The surface the binder covers is mostly helix, with greasy leucines and isoleucines set among positively charged lysines and an arginine. It belongs to a monooxygenase from the bacterium Aquimarina muelleri, and the binder is an antibody Fv, one heavy-chain and one light-chain variable domain. Nothing here is measured in a laboratory: the structures and the effects on binding are all a model's predictions.

Target sequence: MVMKEEKAIINLNFQSKLSIKELYVLIENRKKELIQTEGLISLFCHSNEITNTVGGIYIFQNTQSAEQYLKGFLIKGVGLRYGIIPKTLKIDISSLNYTLQCNNFI

Starting design: VH: QVQLRESGPGLVKPSQTLSLTCTVSGDSVDSDNNTWNWIRQRPGRGLEWIGYIYYTDISNYNPSLRSRIAISLETAKNQLSLRLSSVSAADTAIYYCARYEFDPESSPVPKLKIFWGQGTLVTVSS VL: DIQMTQSPSSLSASVGDRVTITCRASHNIVSVVNWYQQKPGKAPKLLIYADSKLQSGVPSRFSGSGSRTDFTLTISSLQPEDFAAYYCQQFDFNSRTFGQGTRLEIK

In silico complex, binder last:
């Protein structure tokens, strides 16, 4: 009965054959699907022009939902549609153990 | 119904290039919900993944073979091809092409279907 | 690169036996594992995908489990048609490495 107690983080990073503009067009086209992802709380899409990497940080309600999303990502080939260069893909999944709010919001 | 058929020479001499073609019927090789794979099986041995290609030419190869492999799609002919250079007796195998297809409508883990060719034996011998 | 070590390499069993085949990745993986059956002269057949998902048309006596480095295929009650070779496969964007296989033979 503890499998829904901890939030989980997926950190995905990769290089792409597509430009940042092209990638965000594709993300917008998938927006409804992403919003409906079971257990997904937040998605932060990011890029780094110096390292030429793009990716996402996903916050999930629990590890189980994060693992199901990741398994689907690995089979579904969505990264291939994003022009992923396969050997550049880095994935990390971890538990969200501590959150510090720095703006005095409750 | 998707069908795959491998074709090519049954015999290749050492140091030459092995060339195989996989002809696809029943669907286009440029669909976006699958990868096109080459897999081989040496006599008395297990399965060995060679590589895959996606219709946009994104590809990835088995590291142990990567320097000798070229996989390509020819959309006009609806064909997948494999070239393996500098062959030796260790490359004697049954070669399979395979389509790994996911169902985009199933979630969170999409259903996977695999369509295999019948396999073609390639012998490397002098 | 990840190596998938499958054990045992061969196994003798009788109809009705429970059979367990294991597959170990050389280090902790963030990936899925597929399981295949292959009969002589035939292309492999997918049994289990994404670690534990049973393929359509595959009998429920087949099951898959595991995570990280250790993965298992179980046949709960062996049938005559189950004598074949079995393979695990790591499946992701970077690698689709097969284990070396397990030959399951009638005792």
């Amino acid at each position: 009965m503890v499998m829904k107690e901890e939030k989980a983080i997926i950190n995905l990073n990769f290089q792409s054959k597509l430009s940042i503009k092209e990638l965000y067009v594709l993300i917008e086209n998938r927006k409804k699907e992403l919003i409906q992802t079971e257990g997904l709380i937040s998605l932060f899409c990011h890029s780094n022009e110096i390292t030429n990497t793009v990716g996402g940080i996903y916050i999930f309600q629990n590890t189980q939902s994060a693992e199901q999303y990741l398994k689907g990502f690995l089979i579904k080939g969505v990264g291939l549609r994003y022009g992923i260069i396969p050997k550049t893909l880095k994935i990390d999944i971890s538990s969200l153990n501590y959150t510090l709010q720095c703006n005095n919001f409750i | 119904q998707v069908q795959l058929r491998e074709s090519g020479p049954g015999l290749v001499k050492p140091s030459q290039t092995l060339s195989l073609t996989c002809t696809v019927s029943g669907d286009s090789v440029d669909s976006d919900n699958n990868t096109w794979n080459w897999i081989r099986q040496r006599p008395g041995r297990g399965l060995e993944w060679i590589g895959y290609i996606y219709y946009t030419d994104i590809s990835n190869y088995n590291p142990s073979l990567r320097s000798r492999i070229a996989i390509s799609l020819e959309t006009a002919k609806n064909q997948l091809s494999l070239r393996l250079s500098s062959v030796s007796a260790a490359d004697t195998a049954i070669y399979y092409c395979a389509r790994y297809e996911f169902d985009p409508e199933s979630s969170p883990v999409p259903k996977l279907k695999i369509f295999w060719g019948q396999g073609t034996l390639v012998t490397v011998s002098s | 690169d990840i190596q998938m070590t499958q054990s045992p390499s061969s196994l003798s069993a009788s109809v009705g036996d429970r059979v367990t085949i294991t597959c170990r990745a050389s280090h902790n993986i963030v990936s899925v594992v597929n399981w295949y059956q292959q009969k002589p002269g035939k292309a492999p057949k997918l049994l289990i995908y994404a670690d534990s998902k049973l393929q359509s048309g595959v009998p429920s006596r087949f099951s898959g489990s595991g995570s990280r480095t250790d993965f298992t295929l179980t046949i709960s009650s062996l049938q005559p048609e189950d004598f074949a070779a079995y393979y695990c496969q790591q499946f992701d964007f970077n690698s689709r490495t097969f284990g070396q296989g397990t030959r399951l033979e009638i005792k």

Residues are numbered sequentially along each chain as shown, not by an antibody scheme.

In the starting model, heavy-chain I58 packs on target K17, L80, G83 and P86, and heavy-chain Y54 lies on target L80 and R81. Heavy-chain D32 forms a salt bridge with target R81, and heavy-chain F102 packs on target I75, K76 and R81. On the other chain, light-chain F93 sits among target F73, L74, G77, G79, L80, I84 and L89, while light-chain D51 pairs with target K71. Each trial below swaps residues in the working design, the best version so far. Try to answer each question before reading on.

Trial 1: heavy-chain P108→L / V109→Y

What happens when two neighbours in CDR-H3 become leucine and tyrosine?

Prediction: the double swap is predicted to be neutral, and the working design stays as it is. P108 packs on target Q68 and V109 lightly touches Q68, K71, G72 and I75; neither replacement keeps a steady contact. Elsewhere, heavy-chain F102 trades target I75 for L80, and D32 loses its salt bridge with R81, while light-chain R68 gains one with target E67. Gains and losses may roughly cancel.

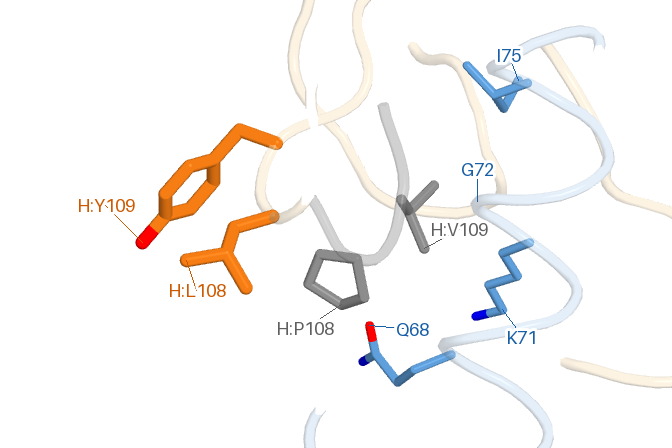
Heavy-chain P108→L / V109→Y near target Q68, K71, G72 and I75, with old side chains gray, new ones orange and target residues blue. Each close-up shows one of several predicted models, with close polar atoms joined by dashes; a bond that most other predictions lack is treated as absent in the text.

Trial 2: heavy-chain D32→N / I58→L

Can CDR-H1 give up a charge while CDR-H2 exchanges one greasy side chain for another?

Prediction: this version is less likely to bind, by the model, so the working design is unchanged. D32 has both a salt bridge and a backbone hydrogen bond to target R81; N32 only grazes it. I58 packs on target K17, L80, G83 and P86, but L58 keeps just G83 and P86. Uncharged asparagine cannot form a salt bridge, which may contribute, though the pair does not show which swap costs more.

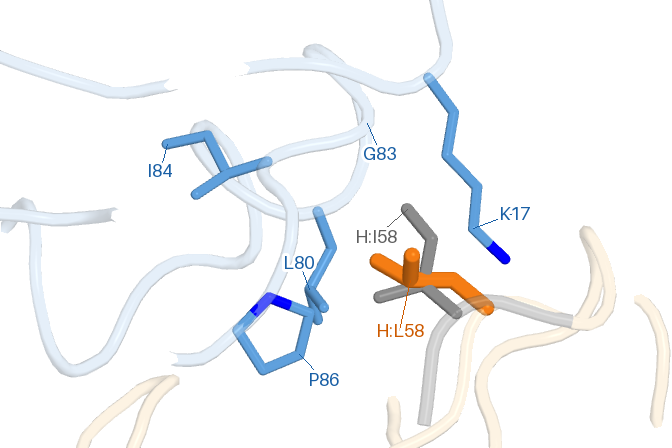
Heavy-chain I58→L beside target K17, L80, G83, I84 and P86.

Trial 3: heavy-chain N33→D / light-chain V33→L

Does a new acid in CDR-H1 help, alongside a larger greasy residue in CDR-L1?

Prediction: the modelled interface deteriorates, and neither swap is kept. D33 does form a salt bridge with target R81, which N33 barely meets. Light-chain position 33 has no steady target contact before or after. Meanwhile light-chain F91 loses its packing on target I75, and light-chain V30 moves from I91 to I93. The lost aromatic packing may matter, but the contacts do not fully explain the result.

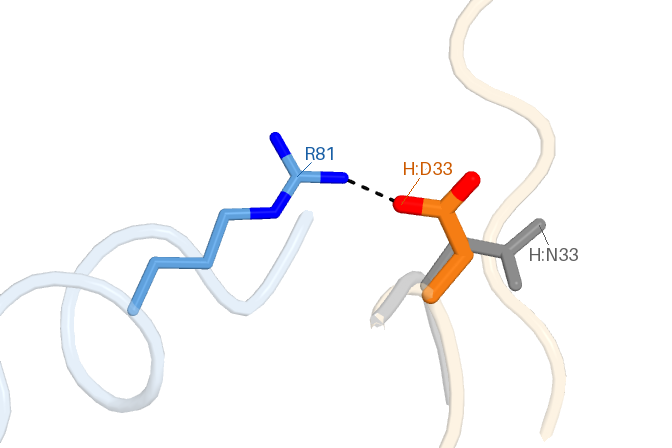
Heavy-chain N33→D facing target R81.

Trial 4: light-chain K53→S / N94→S

What if two polar light-chain residues, one in CDR-L2 and one in CDR-L3, both become serine?

Prediction: the pair is predicted to be deleterious, and the working design stands. The side chain of N94 hydrogen-bonds to the backbone of target K87; S94 merely brushes P86. Position 53 has no steady contact either way. Heavy-chain Y54 also loses target R81, and heavy-chain P110 loses G72. Serine is shorter than asparagine and perhaps cannot keep the hydrogen bond.

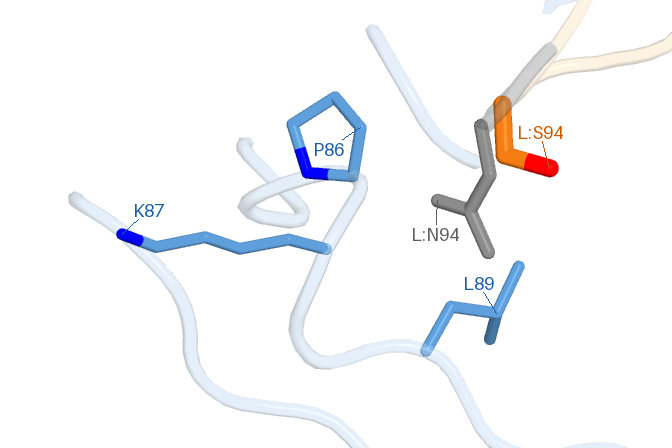
Light-chain N94→S near target P86, K87 and L89.

Trial 5: heavy-chain D32→G / F102→Y

Can the heavy chain lose the side chain at 32 and take a hydroxyl on the ring at 102?

Prediction: about as likely to bind as before, by the model; the working design is retained. G32 only grazes target R81, so the salt bridge and backbone hydrogen bond of D32 are gone. F102 packs on target I75, K76 and R81, whereas Y102 keeps K76 alone. Heavy-chain V109 picks up packing on Q68. The contacts suggest a loss that the outcome does not show.

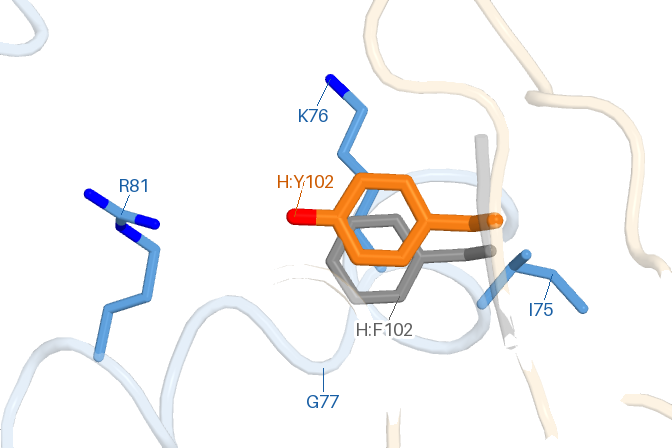
Heavy-chain F102→Y near target I75, K76, G77 and R81.

Trial 6: heavy-chain I58→F / light-chain A50→F

Is there room for a phenylalanine in CDR-H2 and another in CDR-L2?

Prediction: this version is much less likely to bind, by the model, and is dropped. I58 packs on target K17, L80, G83 and P86, and A50 on I75. With both rings in place the model no longer settles on a trustworthy arrangement, so the new contacts cannot be read. Phenylalanine is bulkier than either original residue, and the added size may be hard to fit.

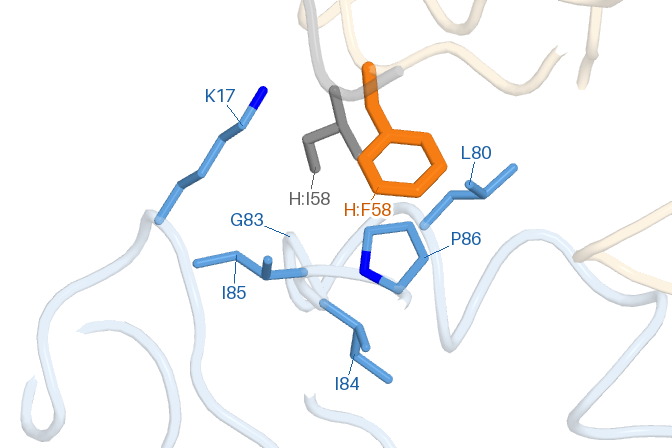
Heavy-chain I58→F near target K17, L80, G83, I84, I85 and P86.

Trial 7: heavy-chain I58→F / light-chain F93→L

What if CDR-H2 gains an aromatic ring while CDR-L3 gives one up?

Prediction: the modelled interface deteriorates, and the working design does not change. F58 still packs on target K17, L80 and P86, exchanging G83 for I84. F93 touches seven target residues, but L93 holds only G79, L80 and I84, losing F73, L74, G77 and L89. Light-chain V32 also lets go of I75. Leucine is smaller than phenylalanine and may cover less of this greasy area.

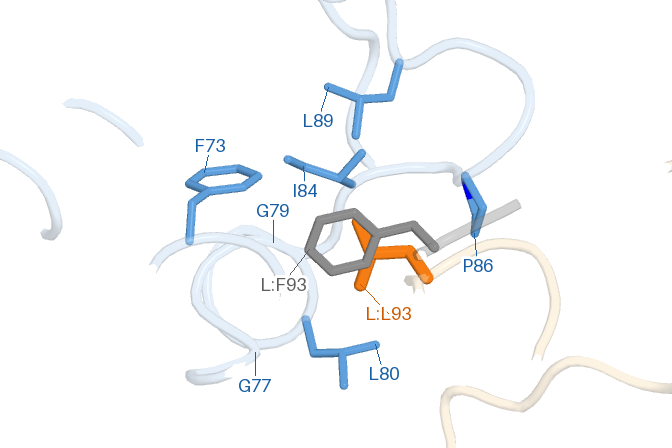
Light-chain F93→L among target F73, G77, G79, L80, I84, P86 and L89.

Trial 8: heavy-chain V109→I / light-chain A50→I

Do slightly larger greasy residues in CDR-H3 and CDR-L2 improve the fit?

Prediction: the swaps are predicted to be deleterious together, and neither is carried forward. I50 packs on target I75 just as A50 does, and I109 loses the light touches of V109. Three heavy-chain contacts also disappear: Y54 with R81, I58 with L80, and P108 with Q68. The extra bulk at light-chain 50 seems to bring no new target contact.

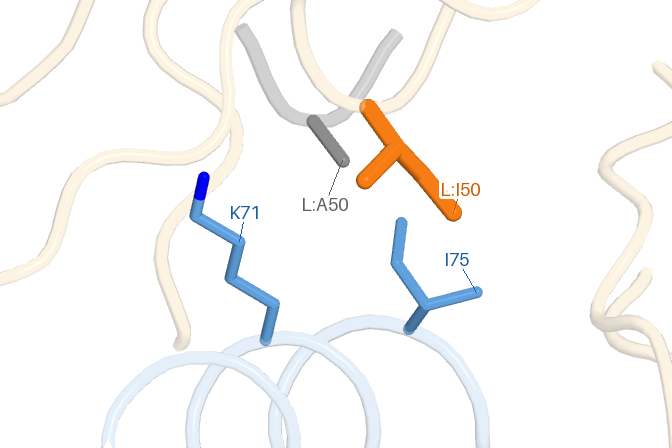
Light-chain A50→I beside target K71 and I75.

Trial 9: heavy-chain E105→Y / light-chain A50→E

What happens if CDR-H3 loses an acid and CDR-L2 gains one?

Prediction: this version is more likely to bind, by the model, and both swaps enter the working design. E50 replaces alanine's packing on target I75 with a salt bridge to K76, a sensible match of opposite charges. Position 105 has no steady contact before or after. The whole pose shifts: light-chain R68 pairs with target E67 and heavy-chain F102 trades I75 for L80, while D32 loses its salt bridge with R81. The credit cannot be divided between the two swaps.

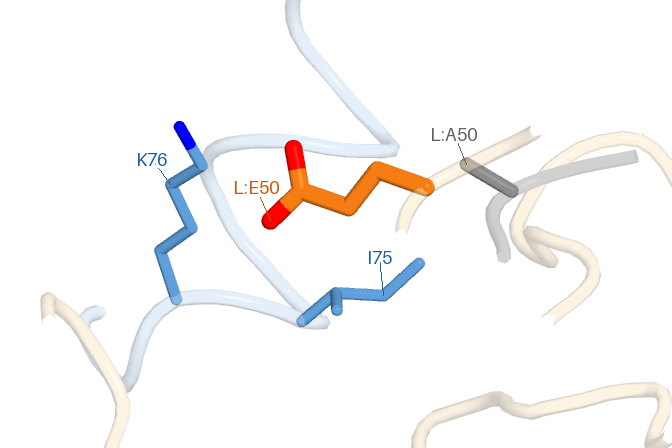
Light-chain A50→E with target I75 and K76.

Trial 10: heavy-chain D32→S / light-chain I29→V

With the new working design, do small trims in CDR-H1 and CDR-L1 matter?

Prediction: the modelled interface deteriorates, so D32 and I29 remain. In this pose D32 only grazes target R81, and S32 has no steady contact. Light-chain position 29 touches nothing steadily in either version. The contacts do not explain the drop.

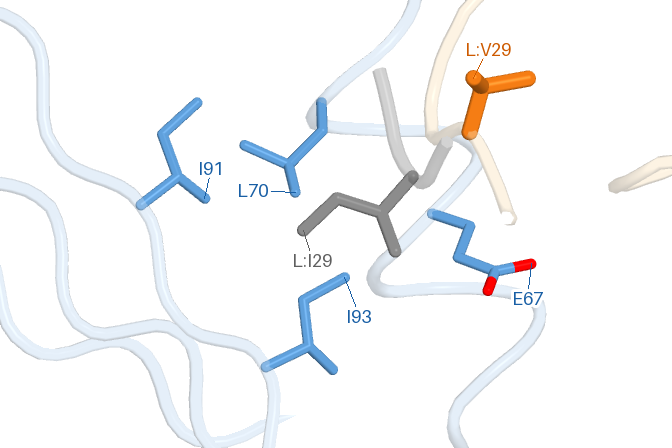
Light-chain I29→V near target E67, L70, I91 and I93.

Trial 11: heavy-chain T35→I / light-chain I29→V

Can a greasy residue in CDR-H1 help when light-chain I29 is trimmed again?

Prediction: the pair is predicted to be strongly deleterious, and the working design stays put. I35 does pack on target L80, which T35 barely reaches. Yet heavy-chain Y52 and F102 both lose their packing on that same leucine, while heavy-chain P104 gains R81. The larger isoleucine may gain its contact at the expense of two aromatic ones.

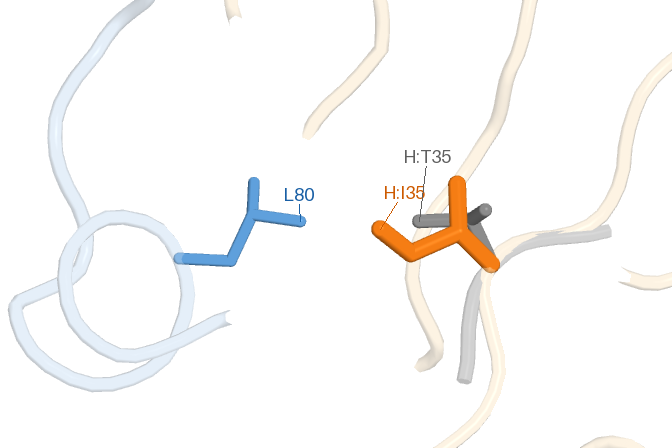
Heavy-chain T35→I next to target L80.

Trial 12: heavy-chain I58→L / light-chain K53→D

Does leucine suit CDR-H2 in this pose, with an acid replacing a lysine in CDR-L2?

Prediction: less likely to bind, by the model; both swaps are left out. L58 holds target K17, G83 and P86 but exchanges L80 for I84. K53 sits close to target K76, an unfavorable pairing of like charges, and D53 removes it without making a steady contact of its own. Any relief there does not rescue the pair, perhaps because L80 loses some greasy cover.

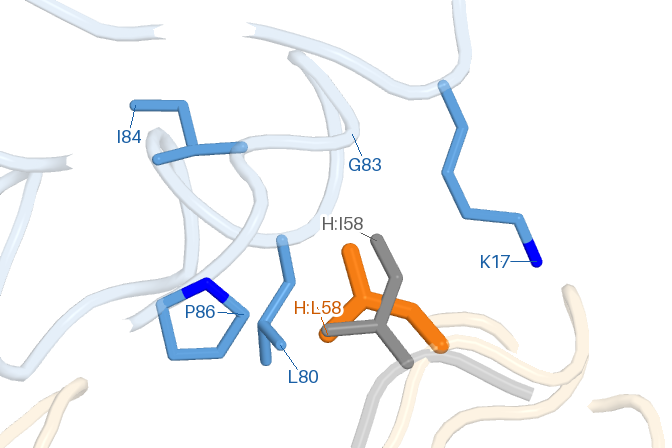
Heavy-chain I58→L beside target K17, L80, G83, I84 and P86.

Trial 13: heavy-chain Y52→S / D57→E

What if CDR-H2 loses a tyrosine and its aspartate grows by one carbon?

Prediction: the modelled interface deteriorates badly, and the working design is kept. Y52 packs on target L80, which S52 barely touches. D57 grazes target K17, and E57 does not hold it. The pose shifts too: heavy-chain T56 loses its backbone hydrogen bond to K17, and F102 loses G77 and L80. Small, polar serine probably cannot replace tyrosine's aromatic packing, though the swaps are not tested apart.

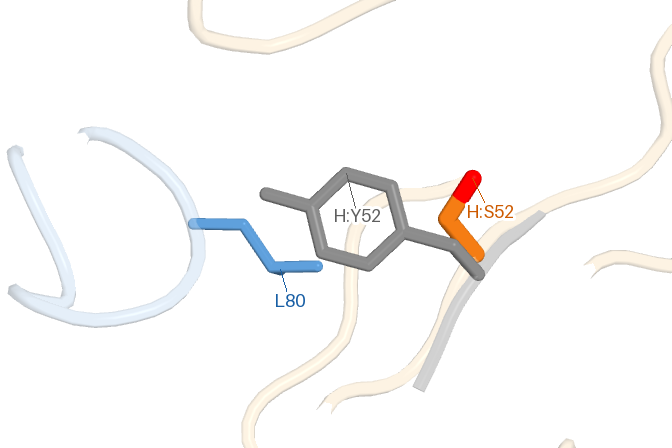
Heavy-chain Y52→S at target L80, with the old binder laid onto the new pose.

Trial 14: light-chain D92→I / F93→R

Can CDR-L3 exchange an acid for a greasy residue and a ring for a positive charge?

Prediction: this version is far less likely to bind, by the model, and is set aside. D92 brushes target I75, while F93 packs on L74, G79, L80, I84, P86 and L89. After the swaps the model offers no dependable placement, so no new contacts can be trusted. Charged arginine is probably a poor match for F93's mostly greasy surroundings.

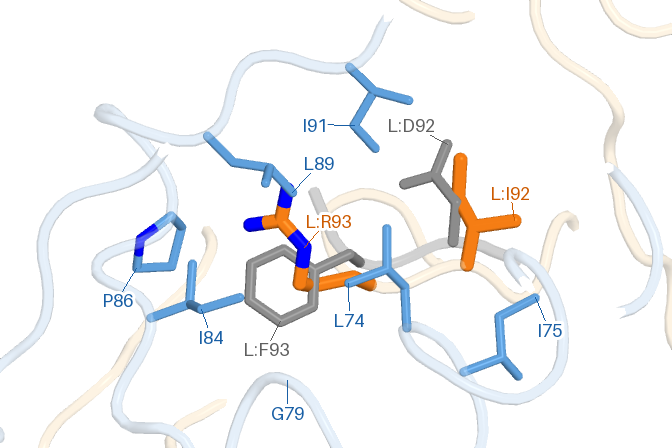
Light-chain D92→I / F93→R near target L74, I75, G79, I84, P86, L89 and I91, with the variant laid onto the earlier design's pose.

Trial 15: heavy-chain T56→L / light-chain V30→I

Do larger greasy side chains help at these places in CDR-H2 and CDR-L1?

Prediction: the pair is predicted to be beneficial, and both swaps join the working design. V30 packs on target L70 alone; I30 reaches E67, L70 and K71. L56 loses the backbone hydrogen bond that T56 makes to K17, but heavy-chain D57 now makes one. Light-chain D92 gains packing on L74, while E50 gives up its salt bridge with K76. Isoleucine's extra size may provide the wider cover at position 30, though the share due to each swap stays open.

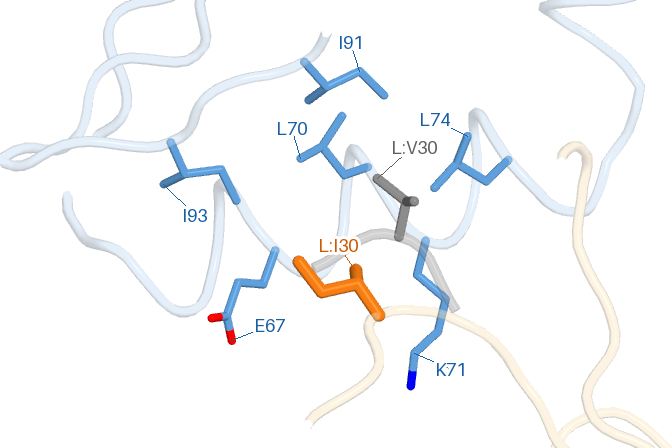
Light-chain V30→I near target E67, L70, K71, L74, I91 and I93.

Trial 16: heavy-chain T35→I / Y55→R

Does T35→I fare differently here, paired with a positive charge in CDR-H2?

Prediction: the modelled interface deteriorates, and the working design remains as it was. I35 again packs on target L80, and position 55 has no steady contact before or after. Heavy-chain D32 regains its salt bridge with R81, and L56 packs on K17. Against that, D57 loses its backbone hydrogen bond to K17, light-chain E50 loses I75 and D92 loses L74. This mixed picture does not clearly explain the result.

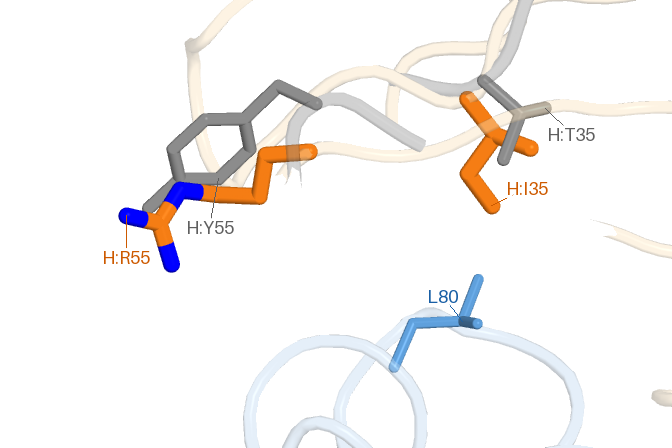
Heavy-chain T35→I / Y55→R near target L80.

The best design

The best design overall is the one formed in trial 15. It carries heavy-chain T56→L / E105→Y and light-chain V30→I / A50→E, and is more likely to bind than the starting design, by the model.

Final design: VH: QVQLRESGPGLVKPSQTLSLTCTVSGDSVDSDNNTWNWIRQRPGRGLEWIGYIYYLDISNYNPSLRSRIAISLETAKNQLSLRLSSVSAADTAIYYCARYEFDPYSSPVPKLKIFWGQGTLVTVSS VL: DIQMTQSPSSLSASVGDRVTITCRASHNIISVVNWYQQKPGKAPKLLIYEDSKLQSGVPSRFSGSGSRTDFTLTISSLQPEDFAAYYCQQFDFNSRTFGQGTRLEIK

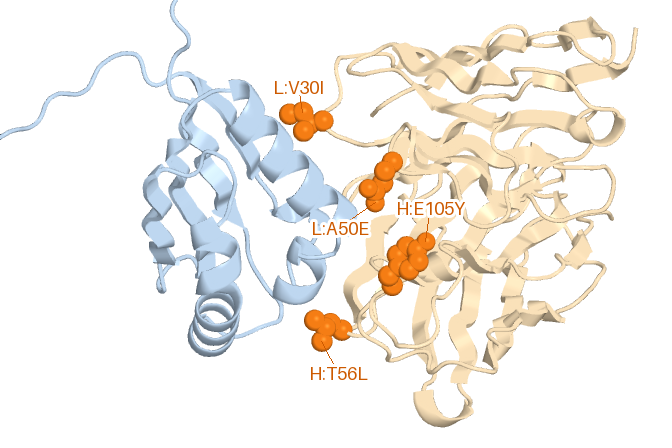
The whole final complex, with the target pale blue, the binder pale orange and the side chains that differ from the start shown as orange spheres.

What this target wants from a binder

The predictions favor greasy and aromatic cover over target L80 and its neighbours. Heavy-chain I58 is best left alone: leucine and phenylalanine each fare worse in two trials, though always beside another swap. Light-chain F93 appears to need its large ring, since versions with leucine or arginine both fall. Heavy-chain Y52 probably needs its ring as well, on the evidence of one paired trial.

Around the lysines, acids can suit. At light-chain 50, glutamate comes with an improvement while isoleucine and phenylalanine come with losses, yet its salt bridge to target K76 is absent from the final model, where E50 packs on I75. Light-chain D51 keeps its salt bridge with K71, and heavy-chain D57 holds K17. A salt bridge alone guarantees little: heavy-chain D33 gains one with R81 in a version that does worse, and losing D32's is sometimes tolerated.

At light-chain 30, isoleucine looks better than valine, with the doubt that it arrives alongside T56→L. Avoid a bulkier residue at heavy-chain 35, where isoleucine gains contact with L80 but accompanies a decline twice. Avoid, too, a positive charge in place of light-chain F93. Above all, judge a swap by the whole interface, because a new contact in one place often coincides with losses in another.